User: The target is a putative beta-lactamase-inhibitor-like, PepSY-like protein from Filimonas lacunae, possibly just one domain of it.
Its sequence is: MKNLLLCVVLCTGMVSLGHAQFRKIPNDVQDAFYEKYPDAEEAAWKNKEKIYQVSFLLMGIKFTADFDDKGFWLQCAQEIKPEGIPQKVQRSLTKSLYKDWLIKEAFFVIGPDERTEFRILVSRSEVQQRYISFDPEGKMLEDKDRRKV
The starting design, a 64-residue minibinder, is: MRRRRRRRRRRRRRMERRRMLKEMVDEVEEFMEEIAEEGGDEEIIDILIMLKYALIALMPQLSP

This is the structural model for those sequences.
């Protein structure tokens, strides 16, 4: 009766809200991705506020590429293990303000003009996490318009 | 030549370059393991790490 009908309506509404969270990737962005990486395998998309991320495989190596909402490529990254971080970068981190923070994730990032950097996610708690970037020589880079990986 | 045949040749060449890069990455990793087992120098290991990442960086930058 009334309670059962109300439950059905609420469940239908919740399904609609869940569907809105599963946002489609624009055709222009998908076209840009496959144009740049036509041989990519196992593509999986994630929608972030102003960018679209896609993970994919090239020769078994996993990369993540970022595109803006117009389909412009922004960067490409590979997740790396902490022991794969160059010692110069590790030493710079241990001399920084984040020396006591836990390394959660590390990335090798390839940006425009073939610039590369190491981007390290450090954490002091579940709510205090920060990305720190270093160039290949171990110089800490300013956190201006750095993108989250 | 047909456009389809030209596209297949470009794809084959691109895949060959990526495969070669992957083989070079694997060889560098094997060499790093050998150096580490022999108590290798930290500076040499850093050079090899940077070589590996330079090779990896080429892989997603190859033209279609």
């Amino acid at each position: 009766m009334k309670n059962l009908l109300l439950c059905v309506v609420l469940c239908t509404g919740m399904v609609s809200l869940g569907h809105a969270q599963f946002r489609k990737i624009p055709n222009d962005v998908q076209d840009a991705f496959y144009e740049k990486y036509p041989d990519a395998e196992e593509a999986a998309w994630k929608n972030k506020e102003k960018i679209y991320q896609v993970s994919f495989l090239l020769m078994g190596i996993k990369f993540t590429a970022d595109f803006d909402d117009k389909g412009f490529w922004l960067q490409c990254a590979q997740e790396i293990k902490p022991e794969g971080i160059p010692q110069k970068v590790q030493r710079s981190l241990t001399k920084s303000l984040y020396k006591d923070w836990l390394i959660k994730e590390a990335f090798f990032v390839i940006g425009p003009d073939e610039r590369t950097e190491f981007r390290i996610l450090v954490s002091r708690s579940e709510v205090q996490q920060r990305y720190i970037s270093f160039d290949p020589e171990g110089k800490m880079l300013e956190d201006k318009d750095r993108r989250k990986v | 030549m047909r456009r389809r045949r030209r596209r297949r040749r470009r794809r084959r060449r691109r895949m060959e370059r990526r495969r070669m890069l992957k083989e070079m990455v694997d060889e560098v990793e094997e060499f790093m393991e050998e150096i580490a087992e022999e108590g290798g120098d930290e500076e040499i290991i850093d050079i090899l790490i940077m070589l590996k990442y330079a090779l990896i960086a080429l892989m997603p930058q190859l033209s279609p």
What is the site like?

Expert: The target offers a largely hydrophobic strand surface, including L58, I61, F63, F108, I110 and F118. The binder's first helix lies by target D39 and M59, while its second crosses the strands from around P86 and Q87. All structures and binding outcomes here are computed, not measured.

User: Call the best design so far the parent. What happens when a candidate adds R14K, K22V, D46E and Y53W to the starting binder?

Expert: There is a large predicted loss. In the parent, binder R14 forms a salt bridge with target D39, K22 lies against target M59 and I61, D46 hydrogen-bonds to the backbone of target Q87 and K88, and Y53 nestles among target I80, F108 and F118. The candidate has no reliable placement, so no mutation can be singled out.

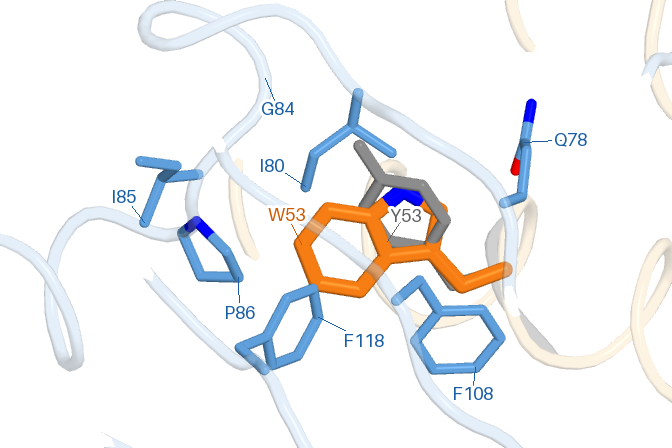
Y53W overlaid on the parent's pose near target I80, F108 and F118, with the old side chain gray, the new one orange and target residues blue. In every panel, a dashed line is a polar contact in that particular model; only those that persist from model to model count as bonds in the text.

User: What about R18F, in the first helix?

Expert: Predicted affinity increases, and this becomes the parent. The arginine pairs with target D39 and leans on target L58 and M59. Phenylalanine gives up the salt bridge but touches the same residues, plausibly suiting their hydrophobic side chains.

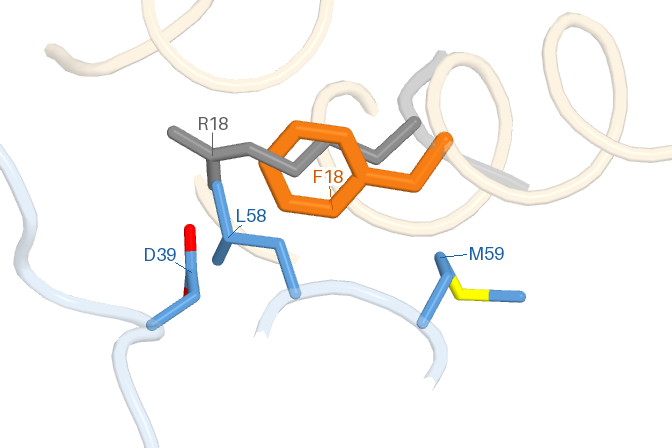
R18F with target D39, L58 and M59.

User: And K22T with M59L?

Expert: The candidate is predicted to bind far more weakly. The parent's K22 and M59 both meet target M59 and I61, and the binder's methionine also reaches target F63. With these shorter, branched replacements no dependable pose emerges, leaving the cause unresolved.

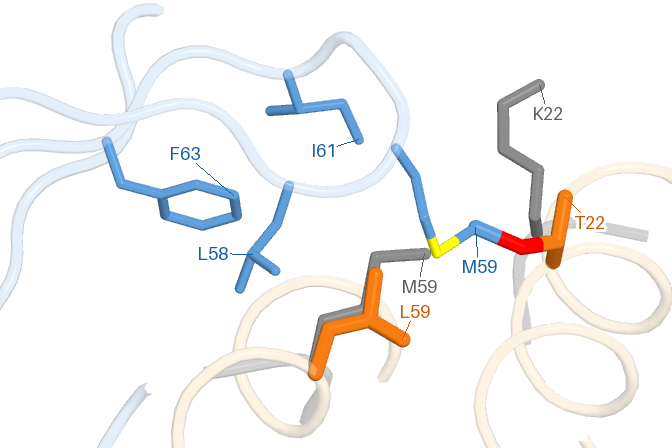
M59L and K22T with target L58, M59, I61 and F63.

User: How do R19F, Y53L, M59L and Q61N fare together?

Expert: Predicted affinity falls steeply. Binder R19 only grazes target M59, and Q61 rests against target E114. Leucine at 53 lacks the ring that meets target F108 and F118 and the hydroxyl that can bond to target G84's backbone. That might matter, but the pose is uncertain, and M59L also appears in the previous loss.

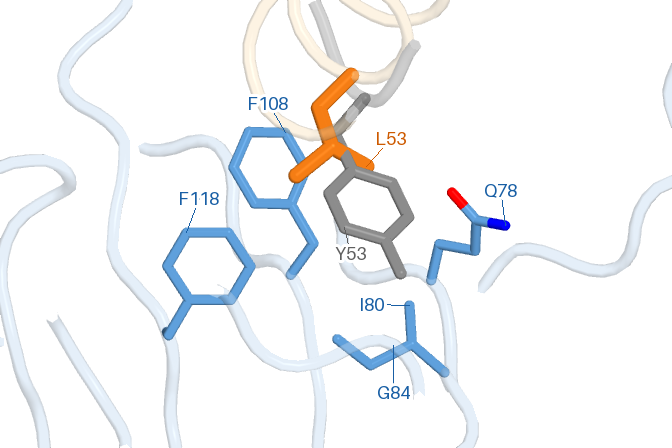
Y53L overlaid on the parent's pose near target I80, G84, F108 and F118.

User: What do I56M, A57I, P60T and P64A do near the binder's C-terminus?

Expert: The modelled interface deteriorates. Binder M56 keeps target Q78 but loses I61 and F63, while I57 meets target F108 and I110 just as alanine does. T60 retains only target F63, giving up Y37, L58 and C76, and A64 lets go of target P38. Thinner hydrophobic contact probably contributes, though no mutation is isolated.

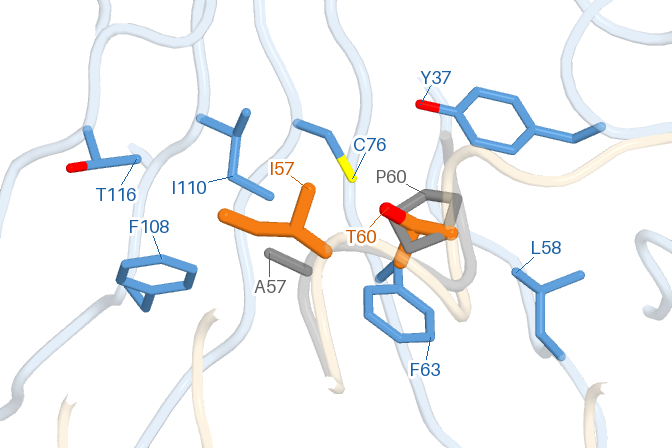
P60T and A57I with target Y37, F63, C76, F108 and I110.

User: What about K22F alone?

Expert: It brings a large predicted loss. The ring touches target M59 and I61, as lysine does, and target P38 merely switches from binder P64 to S63. These contacts don't explain the drop. Lysine's flexibility or charge may matter.

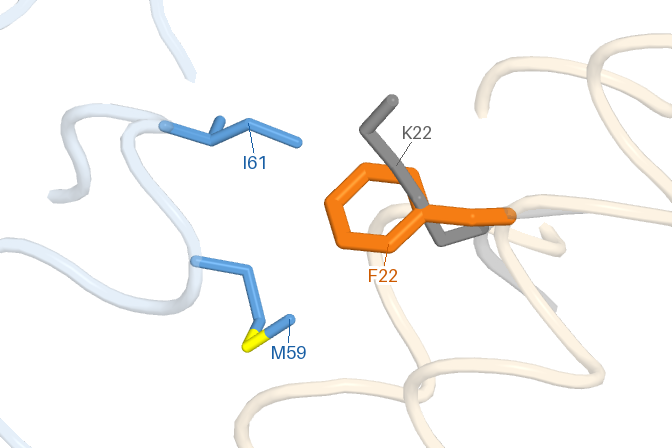
K22F with target M59 and I61.

User: And D46N, in the second helix?

Expert: Predicted affinity decreases sharply. The neutral amide keeps the contact and backbone hydrogen bond with target Q87, but loses target P86 and the bond to K88's backbone. The salt bridge between binder E42 and target R91 also disappears, so this end of the helix may be less well secured.

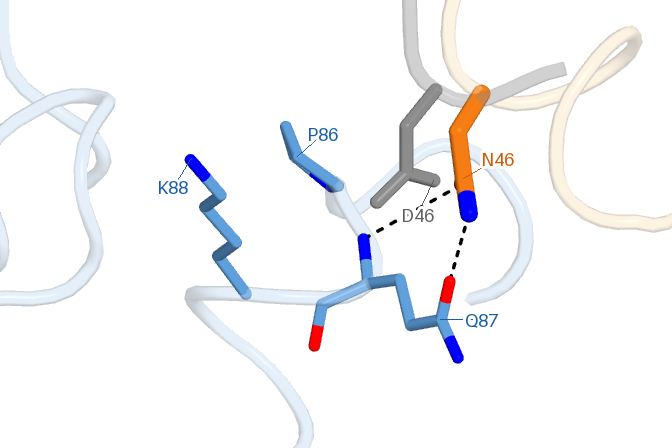
D46N with target P86, Q87 and K88.

User: How does I49L with M59I do?

Expert: This candidate is predicted to bind more tightly and becomes the parent. Binder L49 adds target G84 to the existing P86 contact. Binder I59 keeps target F63 and trades target M59 and I61 for L58. Both positions stay hydrophobic, so shape is the likely difference, but either mutation could be responsible.

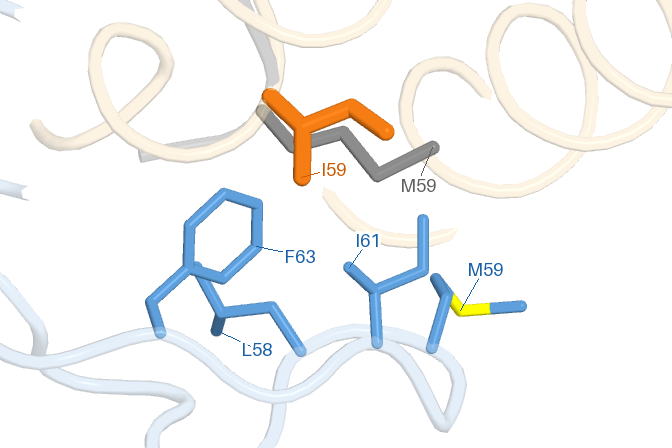
M59I with target L58, M59, I61 and F63.

User: What happens with K22Y?

Expert: The modelled interface deteriorates badly. Tyrosine touches target I61, as lysine does in this parent, so again the contacts offer no explanation. With K22F, it suggests that this position is poorly suited to an aromatic ring despite its hydrophobic neighbors.

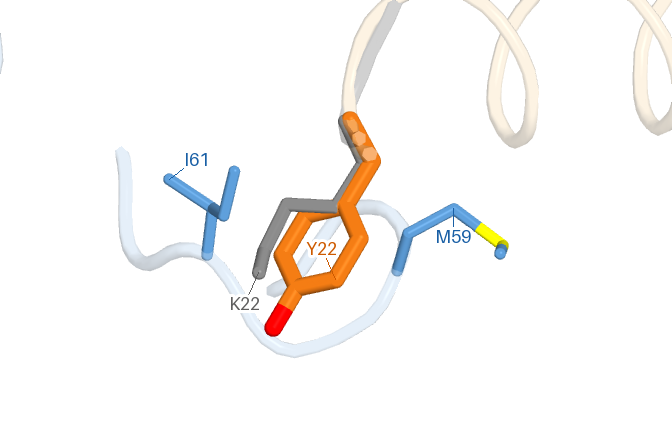
K22Y with target M59 and I61.

User: And E42A with Q61R?

Expert: The result is a predicted loss. Binder R61 forms a salt bridge with target E114, which glutamine only brushes. However, A42 gives up glutamate's contact with target Q87 and its salt bridge with R91. The new charge pair may not repay the old one, though neither mutation is tested alone.

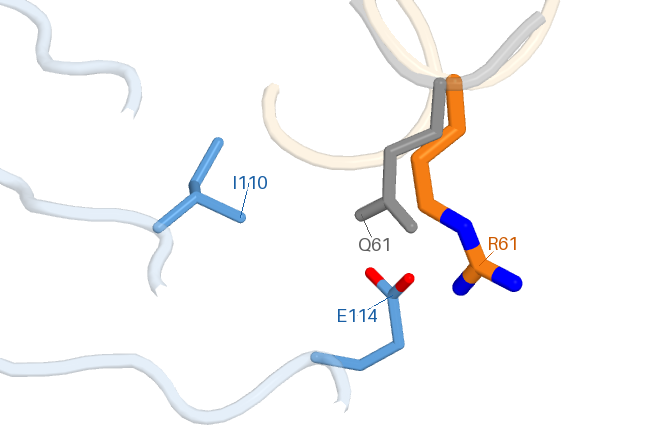
Q61R with target I110 and E114.

User: What does D46Q do?

Expert: Predicted affinity rises, making this the parent. Glutamine keeps the contact and backbone hydrogen bond with target Q87 while losing target P86 and K88. Asparagine does the same in an earlier parent, so these contacts cannot explain their opposite outcomes. The longer side chain may reach more comfortably, and glutamine generally suits a helix better.

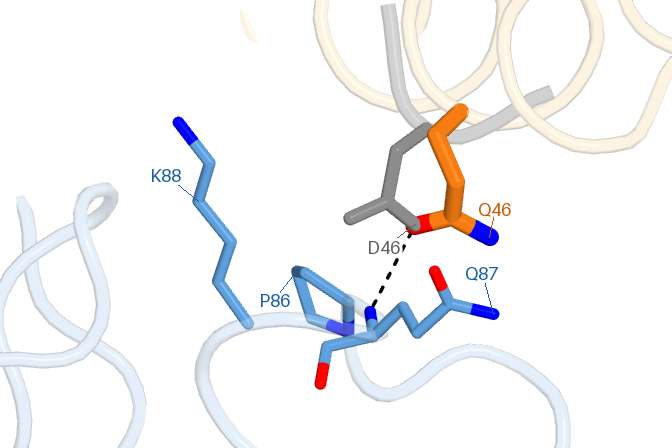
D46Q with target P86, Q87 and K88.

User: How about R14H?

Expert: The candidate is predicted to bind more weakly. Arginine's salt bridge with target D39 becomes a hydrogen bond from the shorter, mostly neutral histidine. The weaker charge attraction is a plausible cause, despite a new bond between binder P60's backbone and target Y37.

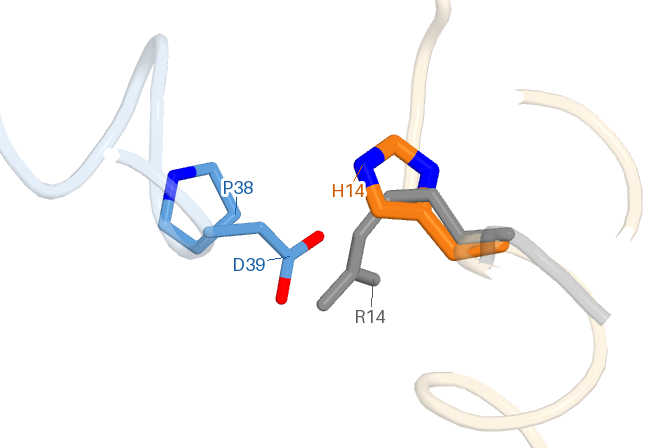
R14H with target P38 and D39.

User: What if F18R restores the original arginine?

Expert: Predicted affinity is essentially unchanged, and the parent keeps phenylalanine. Here the ring touches target D39 and M59, whereas arginine restores the D39 salt bridge and also reaches target L58. The ring's earlier advantage seems to depend on the surrounding sequence.

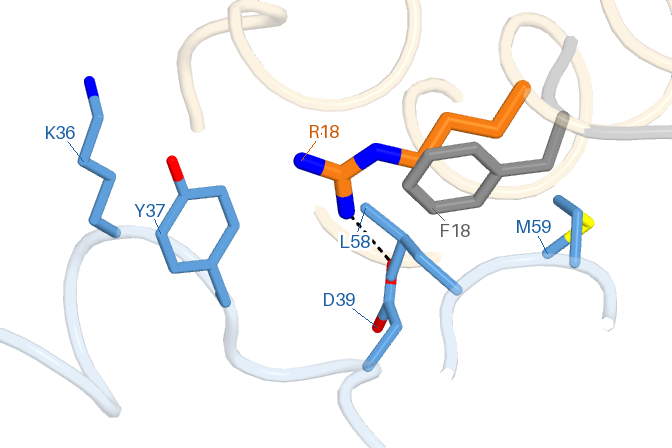
F18R with target D39, L58 and M59.

User: And R4G with I47A?

Expert: The modelled interface holds about level, and the parent stays. Neither binder position makes lasting contact with the target before or after, which probably explains why smaller residues are tolerated.

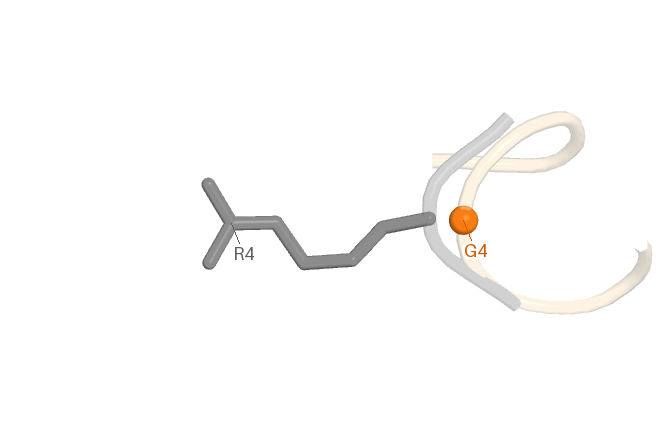
R4G, with no target residue close enough to draw.

User: What about Q61N on its own?

Expert: There is no clear predicted gain or loss, so glutamine stays. Both amides only skim target I110 and E114, apparently leaving little for a shorter side chain to lose.

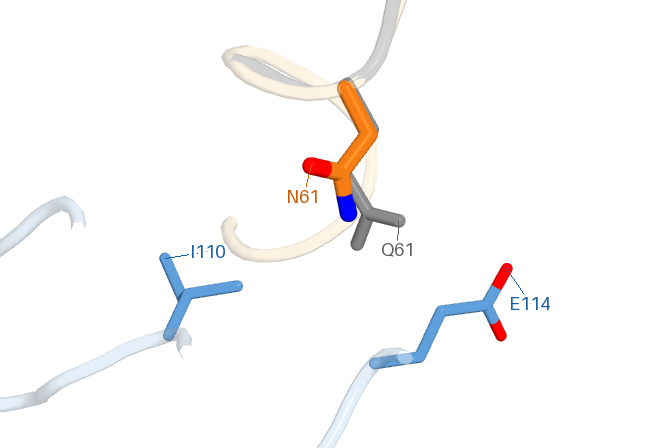
Q61N with target I110 and E114.

User: How do R14Y and M50P fare?

Expert: Predicted affinity falls a long way. Binder Y14 scarcely reaches target D39, and the salt bridge is gone. P50 abandons methionine's contacts with target P86, F118 and P136, and a mid-helix proline can disrupt the backbone. Either mutation could be costly.

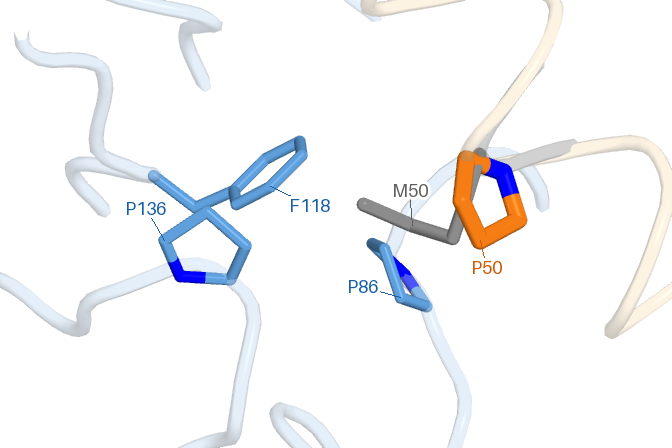
M50P with target P86, F118 and P136.

User: What happens with M15F, F18R, R19K and P60V?

Expert: They give a predicted gain and are all carried forward. Binder F15 adds target M59 to its D39 contact, while K19, like arginine, only grazes that methionine. R18 bonds to target K36's backbone and lies along Y37, L58 and M59. V60 keeps proline's contacts with target F63, C76 and I110, and its backbone bonds to target Y37.

Binder R14 also leaves target D39 for P38 and the backbone of E35, and binder R11 now reaches target P38. The first helix may be better seated, but no single mutation can take the credit.

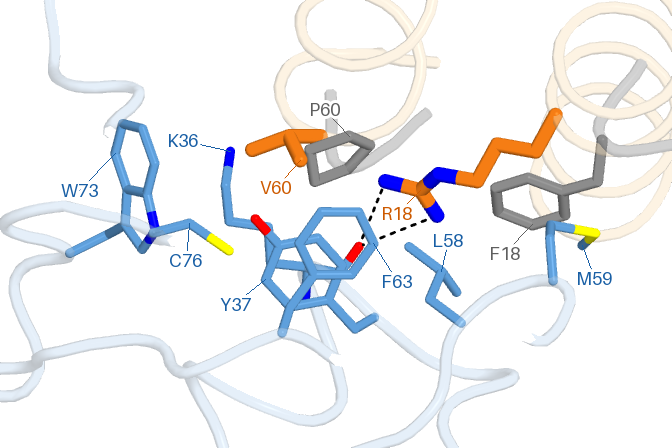
P60V and F18R with target K36, Y37, L58, M59, F63 and C76.

User: Which design comes out best overall?

Expert: That candidate does, with a large predicted gain over the start and a confidently modelled interface. It carries M15F, R19K, D46Q, I49L, M59I and P60V, with arginine back at 18.
Its sequence is: MRRRRRRRRRRRRRFERRKMLKEMVDEVEEFMEEIAEEGGDEEIIQILLMLKYALIALIVQLSP

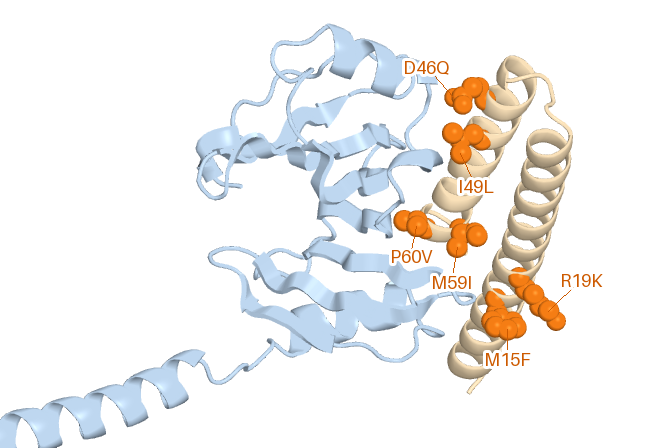
The final complex, with the target pale blue, the binder pale orange and side chains that differ from the start as orange spheres.

User: So what does this target want from a binder?

Expert: The predictions favor a hydrophobic face on the second helix. Binder L49 and M50 cover target P86, Y53 meets target F108 and F118 while bonding to G84's backbone, and I56, A57, I59 and V60 lie on the strands. Several of these change only in groups or not at all, so their individual preferences remain uncertain. At the edges, glutamine at 46 bonds to target Q87's backbone, and Q61 to that of target G111.

On the first helix, the predictions favor long, positive side chains near the target stretch from E35 to D39. In the final model, binder R11 supplies the D39 salt bridge, R14 and R18 bond to the target's backbone, and F15 and K22 lie against target M59. Phenylalanine also serves at 18.

They disfavor aromatic rings at binder position 22, asparagine at 46 and histidine at 14. Proline at 50, threonine at 60, alanine at 42 and replacements for Y53 also warrant caution, though each appears only alongside other mutations.